# Fitting a minibinder to a Bacteroidota sigma-70 factor

The starting design was a 73-residue, three-helix binder aimed at an RNA polymerase sigma-70 factor from Bacteroidota. All structures and binding effects described here were computed, not measured, and may be mistaken.

Target sequence: MSTFEEILAGCLKQDNKSKEMIYKSFYGYLIAVILRYVRERADAEELVNDSFIKIFKNIHTFRHPQDPEQLQNAFRAWSSRISSRTAIDFLRSKKVYLNIDDISEDQHRATSESAIAQLNAQDILKLLNALPDTHRIIFNMYEIEGFSHDEIAKTLDIPVSSSRVYLTRAKNKLRELYSIPTN

Starting design: MEEIEEELDELYKLGLKLPGEPEAAAFFSIFGVIAVDEEYGDKDPEKNEEGYKIYREKLKELRKVMDERERAQ

Computed backbone of the complex, before any changes:
């Protein structure tokens, strides 16, 4: 059984078996990342494959952490950012985030009840999907992926102040959609 | 401040039950932000900022634990 370090070394040498091992091991992780940005699963499946192409093309730029026990965690974070940017580029090509006034038709959703106590992965996606696309992108980038406001502003070609405003609006909208679970 | 920390601990434990790090991070980020803002928000900006510090530390820990769990598989 190959260690993760050995598998990455194989990818650097363009070994197809090593690439296949990474693809199979990280597909589920990366499609879940992309689904936080892109509503349609068919689009997300195409984007995860685009992400792997970029990952393998740019794997020589991945910087190994000082602590080798953090190698896999560092790779997950590095690949997640590539996948996030891939999803964002897709959304920008469709001009989705340019309409900041676009409000979901389900704005009248009642406050949360005990249903939150039975929350699963699909219910989490429904919450994110209820946000306008620009709000959802910026919430994901800042709160979940850890991008700075400067990085967000540069990625989306918007002022830093706008990134802060959209984040505040995203948080307010999430609060309006649901209350905190009692359990 | 003790009330928010207890609530964030409960959310943390619920997050650990989710299938993977992407789902757990999304859950904790959404409901952690809601919890802090509901408790403080603009009414108490200093406590709101402190609540966010606690939330962010717990988010980092949650992601680390989930990644380690998946690595062990």
């Amino acid at each position: 059984m190959s260690t993760f370090e050995e598998i990455l070394a194989g990818c650097l040498k363009q070994d197809n078996k090593s690439k296949e091992m990474i693809y199979k091991s990280f597909y589920g992780y990366l499609i879940a990342v992309i689904l936080r940005y892109v509503r349609e699963r068919a689009d997300a499946e195409e984007l995860v494959n685009d992400s792997f192409i970029k990952i393998f093309k740019n794997i020589h730029t991945f910087r190994h952490p000082q602590d080798p026990e953090q190698l896999q965690n560092a790779f997950r974070a590095w690949s997640s950012r590539i996948s996030s940017r891939t999803a964002i580029d897709f959304l920008r090509s469709k001009k989705v985030y340019l309409n900041i006034d676009d409000i979901s038709e389900d704005q009248h959703r009642a406050t949360s009840e005990s249903a939150i106590a039975q929350l699963n992965a699909q219910d989490i996606l429904k919450l994110l999907n209820a946000l306008p696309d620009t709000h959802r992108i910026i919430f994901n980038m800042y709160e979940i992926e850890g991008f700075s406001h400067d990085e967000i502003a540069k990625t989306l070609d918007i002022p830093v102040s706008s990134s802060r405003v959209y984040l505040t609006r995203a948080k307010n909208k999430l609060r309006e959609l649901y209350s905190i679970p009692t359990n | 401040m003790e009330e928010i920390e207890e609530e964030l601990d409960e959310l943390y434990k619920l997050g650990l039950k989710l299938p993977g790090e992407p789902e757990a991070a999304a859950f904790f980020s959404i409901f952690g932000v809601i919890a802090v803002d509901e408790e403080y928000g603009d009414k108490d900006p200093e406590k709101n900022e402190e609540g966010y510090k606690i939330y962010r530390e717990k988010l980092k820990e949650l992601r680390k634990v989930m990644d380690e769990r998946e690595r062990a598989q």

The binder's second helix laid Phe27, Ile30, Phe31 and Ile34 against a hydrophobic target surface that included Ile124, Leu127, Phe139 and Leu174. Its third helix made polar contacts with the target's Arg76, Glu143 and Lys171. Each variant was built on, and compared with, the best design so far, called the working design.

## The first helix and the turn into the second

With E10R and P45K, predicted binding went up sharply. The binder's Glu10 had no steady partner, whereas Arg10 formed a salt bridge with the target's Glu113. Binder Leu14 and Pro19 also settled against the target's Ala117 and Ala121, while position 45 made no lasting contact. The new charge pairing plausibly helped, although neither replacement was tested alone. Both entered the working design.

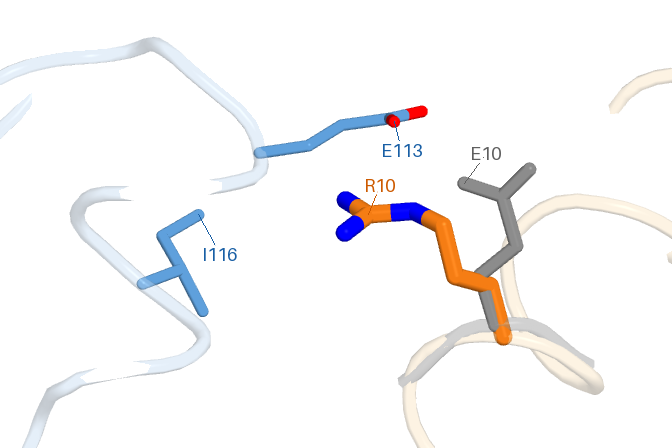
E10R is shown near the target's Glu113 and Ile116, with the old side chain gray, the new one orange and target residues blue. Dashes in these pictures mark polar contacts in a single prediction; some don't hold up in repeat predictions, and the text doesn't count them.

Our model suggested that L18F enhanced recognition of the target. In the binder's loop, Leu18 had rested on the target's Asn120; Phe18 reached Ala121 and Ile124 as well. The broader ring probably covered more hydrophobic surface, and it was kept.

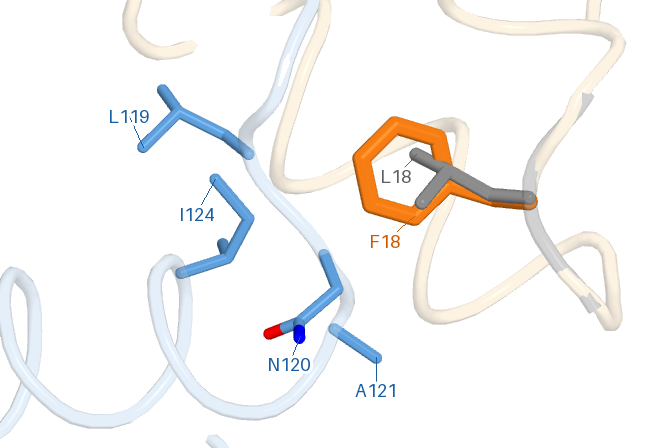
L18F is shown with the target's Leu119, Asn120, Ala121 and Ile124.

Put simply, E21D and P22F made the modelled binder stick far less tightly. Binder position 21 lost only glancing contacts. Pro22, however, had nestled against the target's Tyr29, Ala32 and Val33, with a backbone hydrogen bond to Arg36. Phe22 lost that bond and lay against Arg36, Leu125 and Ile144 instead, suggesting that it was too large for the original niche. Both replacements were dropped.

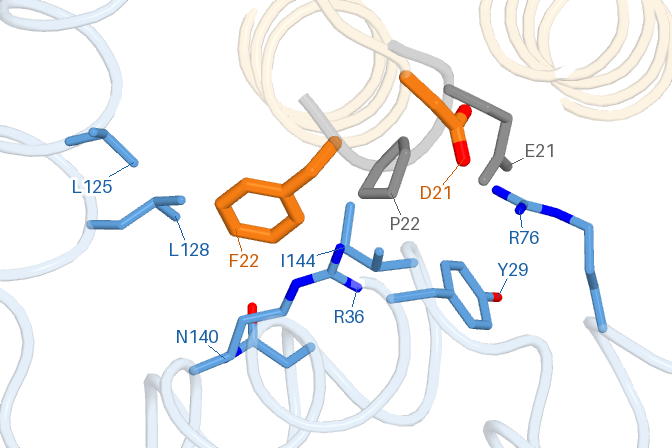
P22F and E21D are shown with target residues including Tyr29, Arg36, Leu125 and Ile144.

## The hydrophobic center and the third helix

Introducing I30H greatly lowered predicted affinity. The binder's Ile30 had sat among the target's Leu128, Phe139 and Leu174, and with histidine the binder could not be placed reliably. A polar ring likely suited these oily surroundings poorly, so isoleucine stayed.

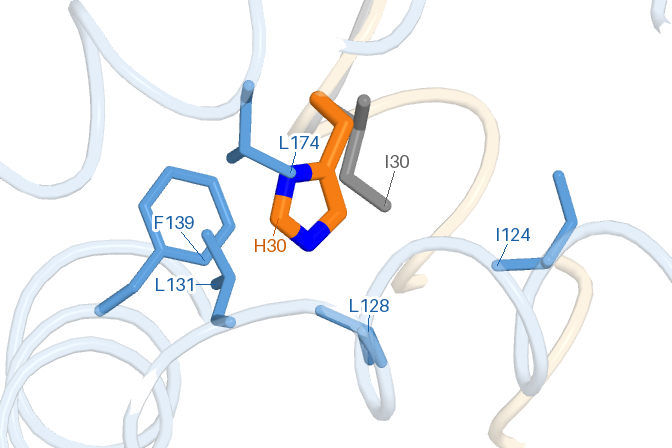
I30H, laid onto the earlier design's pose, is shown with target residues including Leu128, Phe139 and Leu174.

Carrying I30V, R56N and R71Y, the computed complex appeared much less stable than that of the working design. The binding position was again uncertain. Valine may have underfilled Ile30's space, but the variant also removed binder Arg56, near the target's Glu143, and Arg71, which hydrogen-bonded to the backbone of the target's Glu69. The cause remained unresolved, and none was kept.

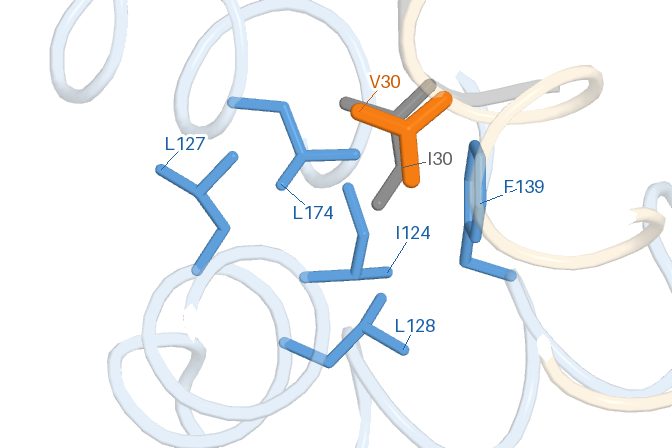
I30V is shown with the target's Ile124, Leu127, Leu128, Phe139 and Leu174.

L59I amounted to a large downgrade in predicted binding and was discarded. Either side chain merely grazed the target's Glu143, so the contacts did not explain the result.

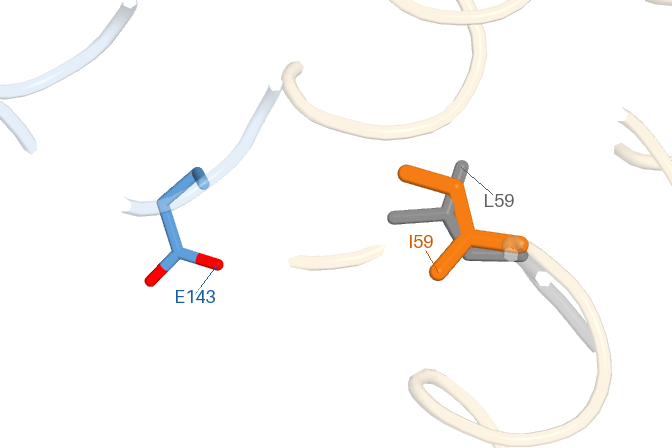
L59I is shown with the target's Glu143.

With D37Y and D67T, predicted binding went down steeply. Binder Tyr37 leaned on the target's Arg175 more than Asp37 had, but neighboring Glu38 lost its salt bridge to that arginine. Binder Thr67 touched the target's Asn73 and Arg76 without Asp67's salt bridge. The lost charge pairings may have outweighed new contacts elsewhere, and the variant was set aside.

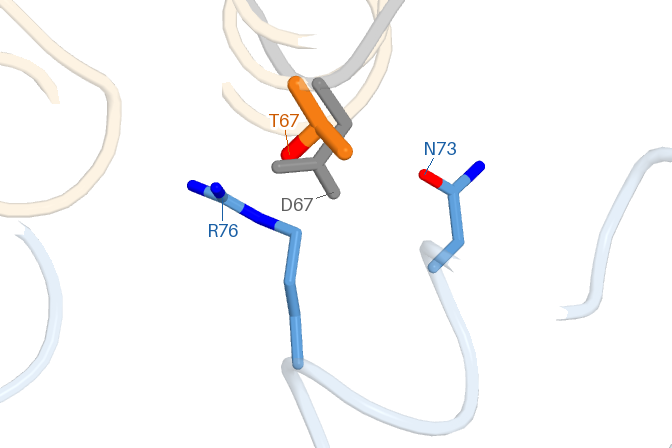
D67T is shown with the target's Asn73 and Arg76.

## The loop and the surface around target Ile116

Our model suggested that P19F and R71K severely hindered recognition. Binder Phe19 added the target's Asn120 and Ile124 to proline's contact with Ala121. Binder Lys71 kept the backbone bond to the target's Glu69 but left Gln72. These contacts hardly explained so large a loss, though proline may have braced the loop. Neither replacement was retained.

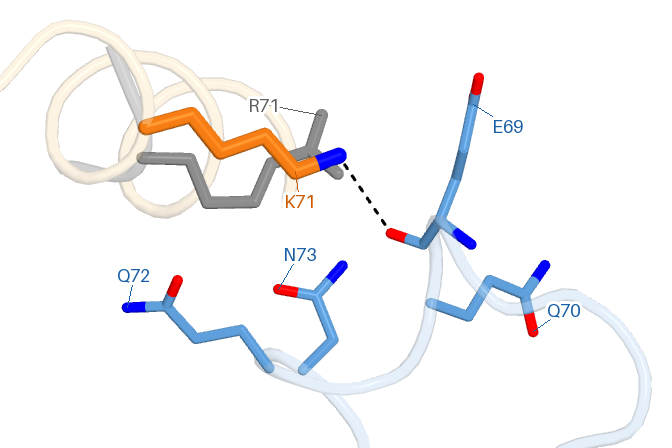
R71K is shown with the target's Glu69, Gln70, Gln72 and Asn73.

In short, L14W, A26L and F31L were predicted to make the binder stick much less tightly. Binder Trp14 traded the target's Ile116 and Ala117 for Leu119, and Leu26 pressed on residues that alanine had only skimmed. Binder Leu31 kept the target's Tyr178 but lost Phe31's reach to Ile116, Leu119 and Leu127. Added bulk in one place and a gap in another may have spoiled the fit, and all were dropped.

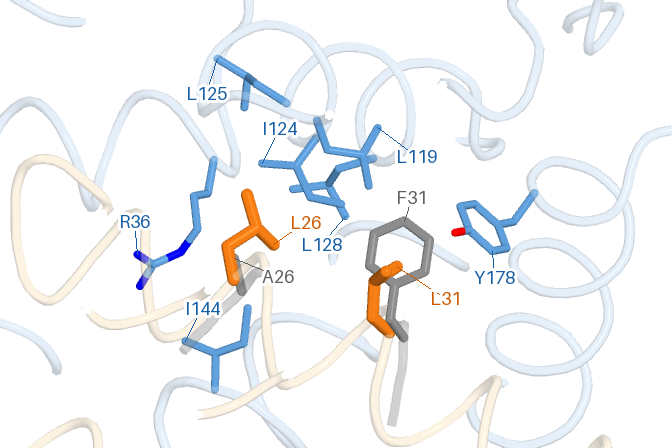
A26L and F31L are shown with target residues including Arg36, Leu119, Leu128 and Tyr178.

Introducing I4L, L14I and E39L raised predicted affinity. Binder Ile14 touched the target's Ile116 and Ala117, just as leucine had, while positions 4 and 39 had no steady partners before or after. The contacts left the gain unexplained. All three joined the working design.

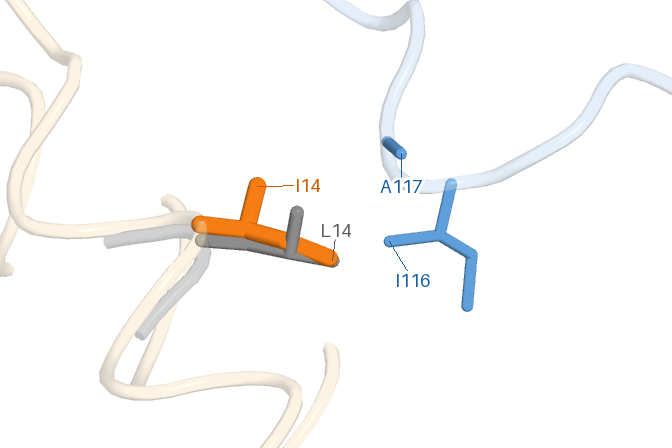
L14I is shown with the target's Ile116 and Ala117.

## Around the target's charged side chains

Carrying Y55L, L59I and D67E, the modelled complex appeared less stable. Binder Leu55 could not make tyrosine's hydrogen bond to the target's Glu143, and position 59 still only brushed that residue. Binder Glu67 kept its charge yet lost the salt bridge to the target's Arg76, suggesting that length mattered too. Asp37's bridge to the target's Arg175 also went, and the working design stood.

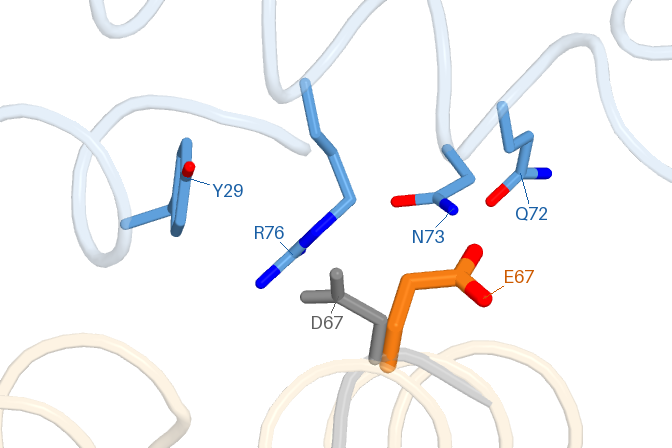
D67E is shown with the target's Tyr29, Gln72, Asn73 and Arg76.

E38L was a major downgrade in computed binding. Binder Leu38 still lay against the target's Arg175 but could not form glutamate's salt bridge. As the only replacement, it offered good evidence that the charge mattered, and Glu38 stayed.

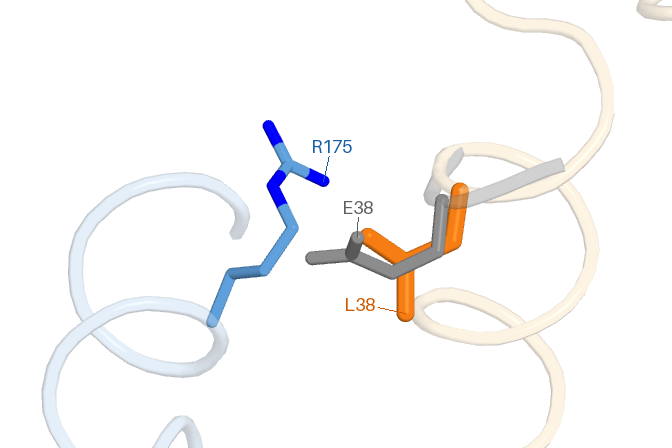
E38L is shown with the target's Arg175.

With F27L, D67L and E70L, expected binding went down. Binder Leu27 held the target's Ile124 but lost Ile116, while leucines at 67 and 70 gave up the salt bridges to the target's Arg76. Either loss could have contributed, and none of the replacements was adopted.

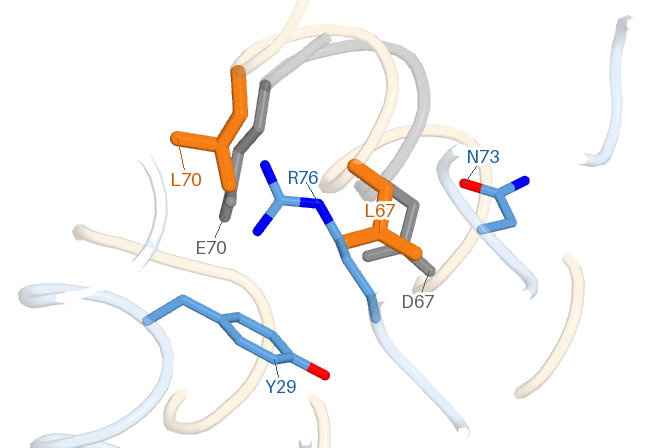
D67L and E70L are shown with the target's Tyr29, Asn73 and Arg76.

Our model suggested that I14Y and A26W strongly hindered recognition. Binder Tyr14 added hydrogen bonds to the target's backbone at Ile116 and Leu119. Trp26 spread far beyond alanine's footprint, reaching the target's Asn129 and Arg136 and bonding to Asn140. Yet binder Glu38 lost its bridge to Arg175, so the bulk may have shifted the second helix. Both were discarded.

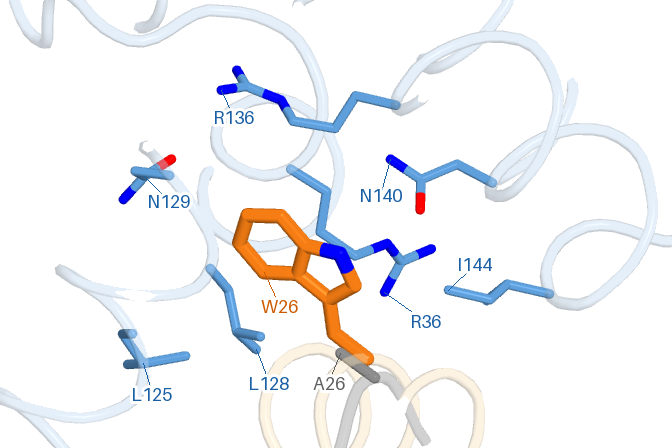
A26W is shown with target residues including Arg36, Asn129, Arg136 and Asn140.

Put simply, E38Y and D67P left the modelled binder sticking far less tightly. Binder Tyr38 left the target's Arg175 for Ile180. Pro67 still touched the target's Arg76, but neither it nor Glu70 formed a salt bridge there. Proline may also have distorted the third helix. The pair was dropped.

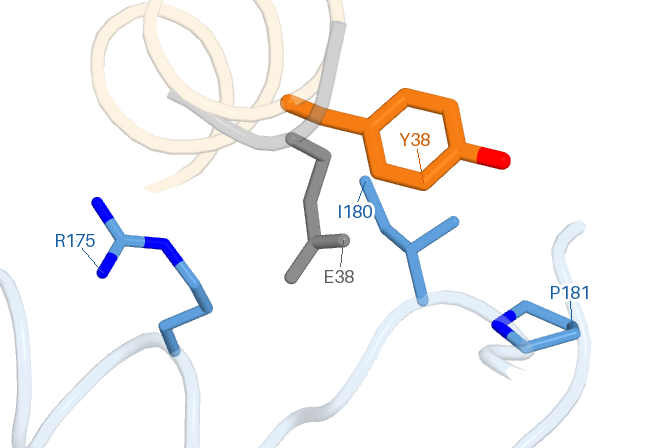
E38Y is shown with the target's Arg175, Ile180 and Pro181.

Introducing E23A, V33I and E68I greatly lowered predicted affinity. Binder position 23 kept touching the target's Ala121, and position 68 lost only a faint contact with Asn73. Binder Ile33 added the target's Phe139 to valine's partners, Glu143 and Lys171, but Ser29 left Ile144 and Glu38 left Arg175. The larger side chain may have nudged the helix away. None was carried forward.

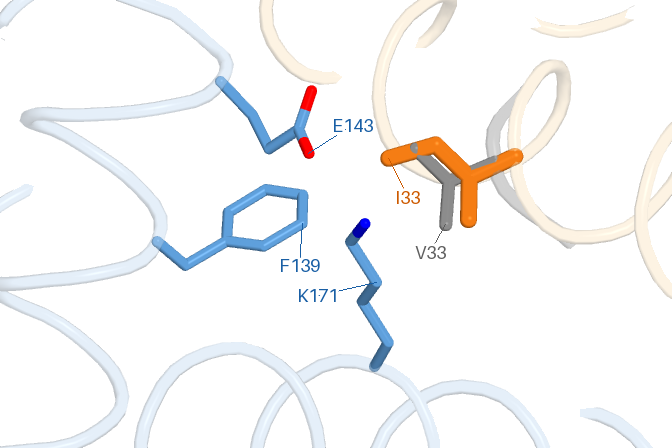
V33I is shown with the target's Phe139, Glu143 and Lys171.

## The complete interface

The best design carried I4L, E10R, L14I, L18F, E39L and P45K. It was predicted to bind far better than the start, with a confidently modelled interface, although binder Arg10's salt bridge was no longer among its steady contacts.

Final design: MEELEEELDRLYKIGLKFPGEPEAAAFFSIFGVIAVDELYGDKDKEKNEEGYKIYREKLKELRKVMDERERAQ

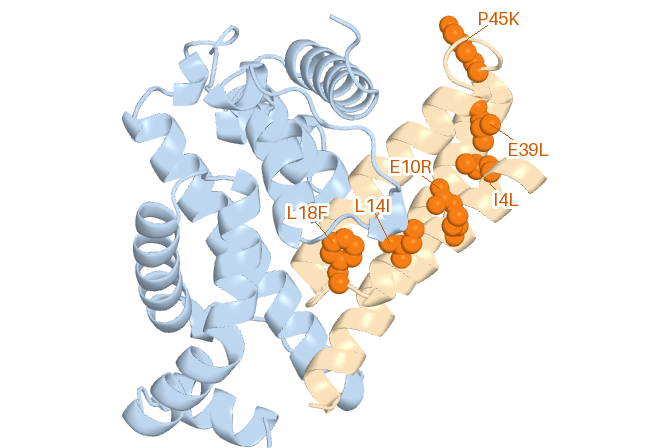
The final complex is shown with the target pale blue, the binder pale orange and side chains that differ from the start as orange spheres.

The predictions favored a hydrophobic center built from binder Phe27, Ile30, Phe31 and Ile34, with Phe18 covering the target's Ala121 and Ile124. Around it, they favored acidic binder residues: Asp37 and especially Glu38 facing the target's Arg175, and Asp67 and Glu70 facing Arg76. Binder Tyr52 and Tyr55 supplied hydrogen bonds to the target's Lys171 and Glu143.

Single replacements argued against histidine at binder position 30, isoleucine at 59 and losing the charge at 38. Combined replacements argued more tentatively against aromatic rings at 14, 19 and 22, extra bulk at 26 and 33, and smaller side chains at 27, 30 and 31. Added contacts did not raise predicted affinity in the variants that lost a salt bridge to the target's Arg175 or Arg76.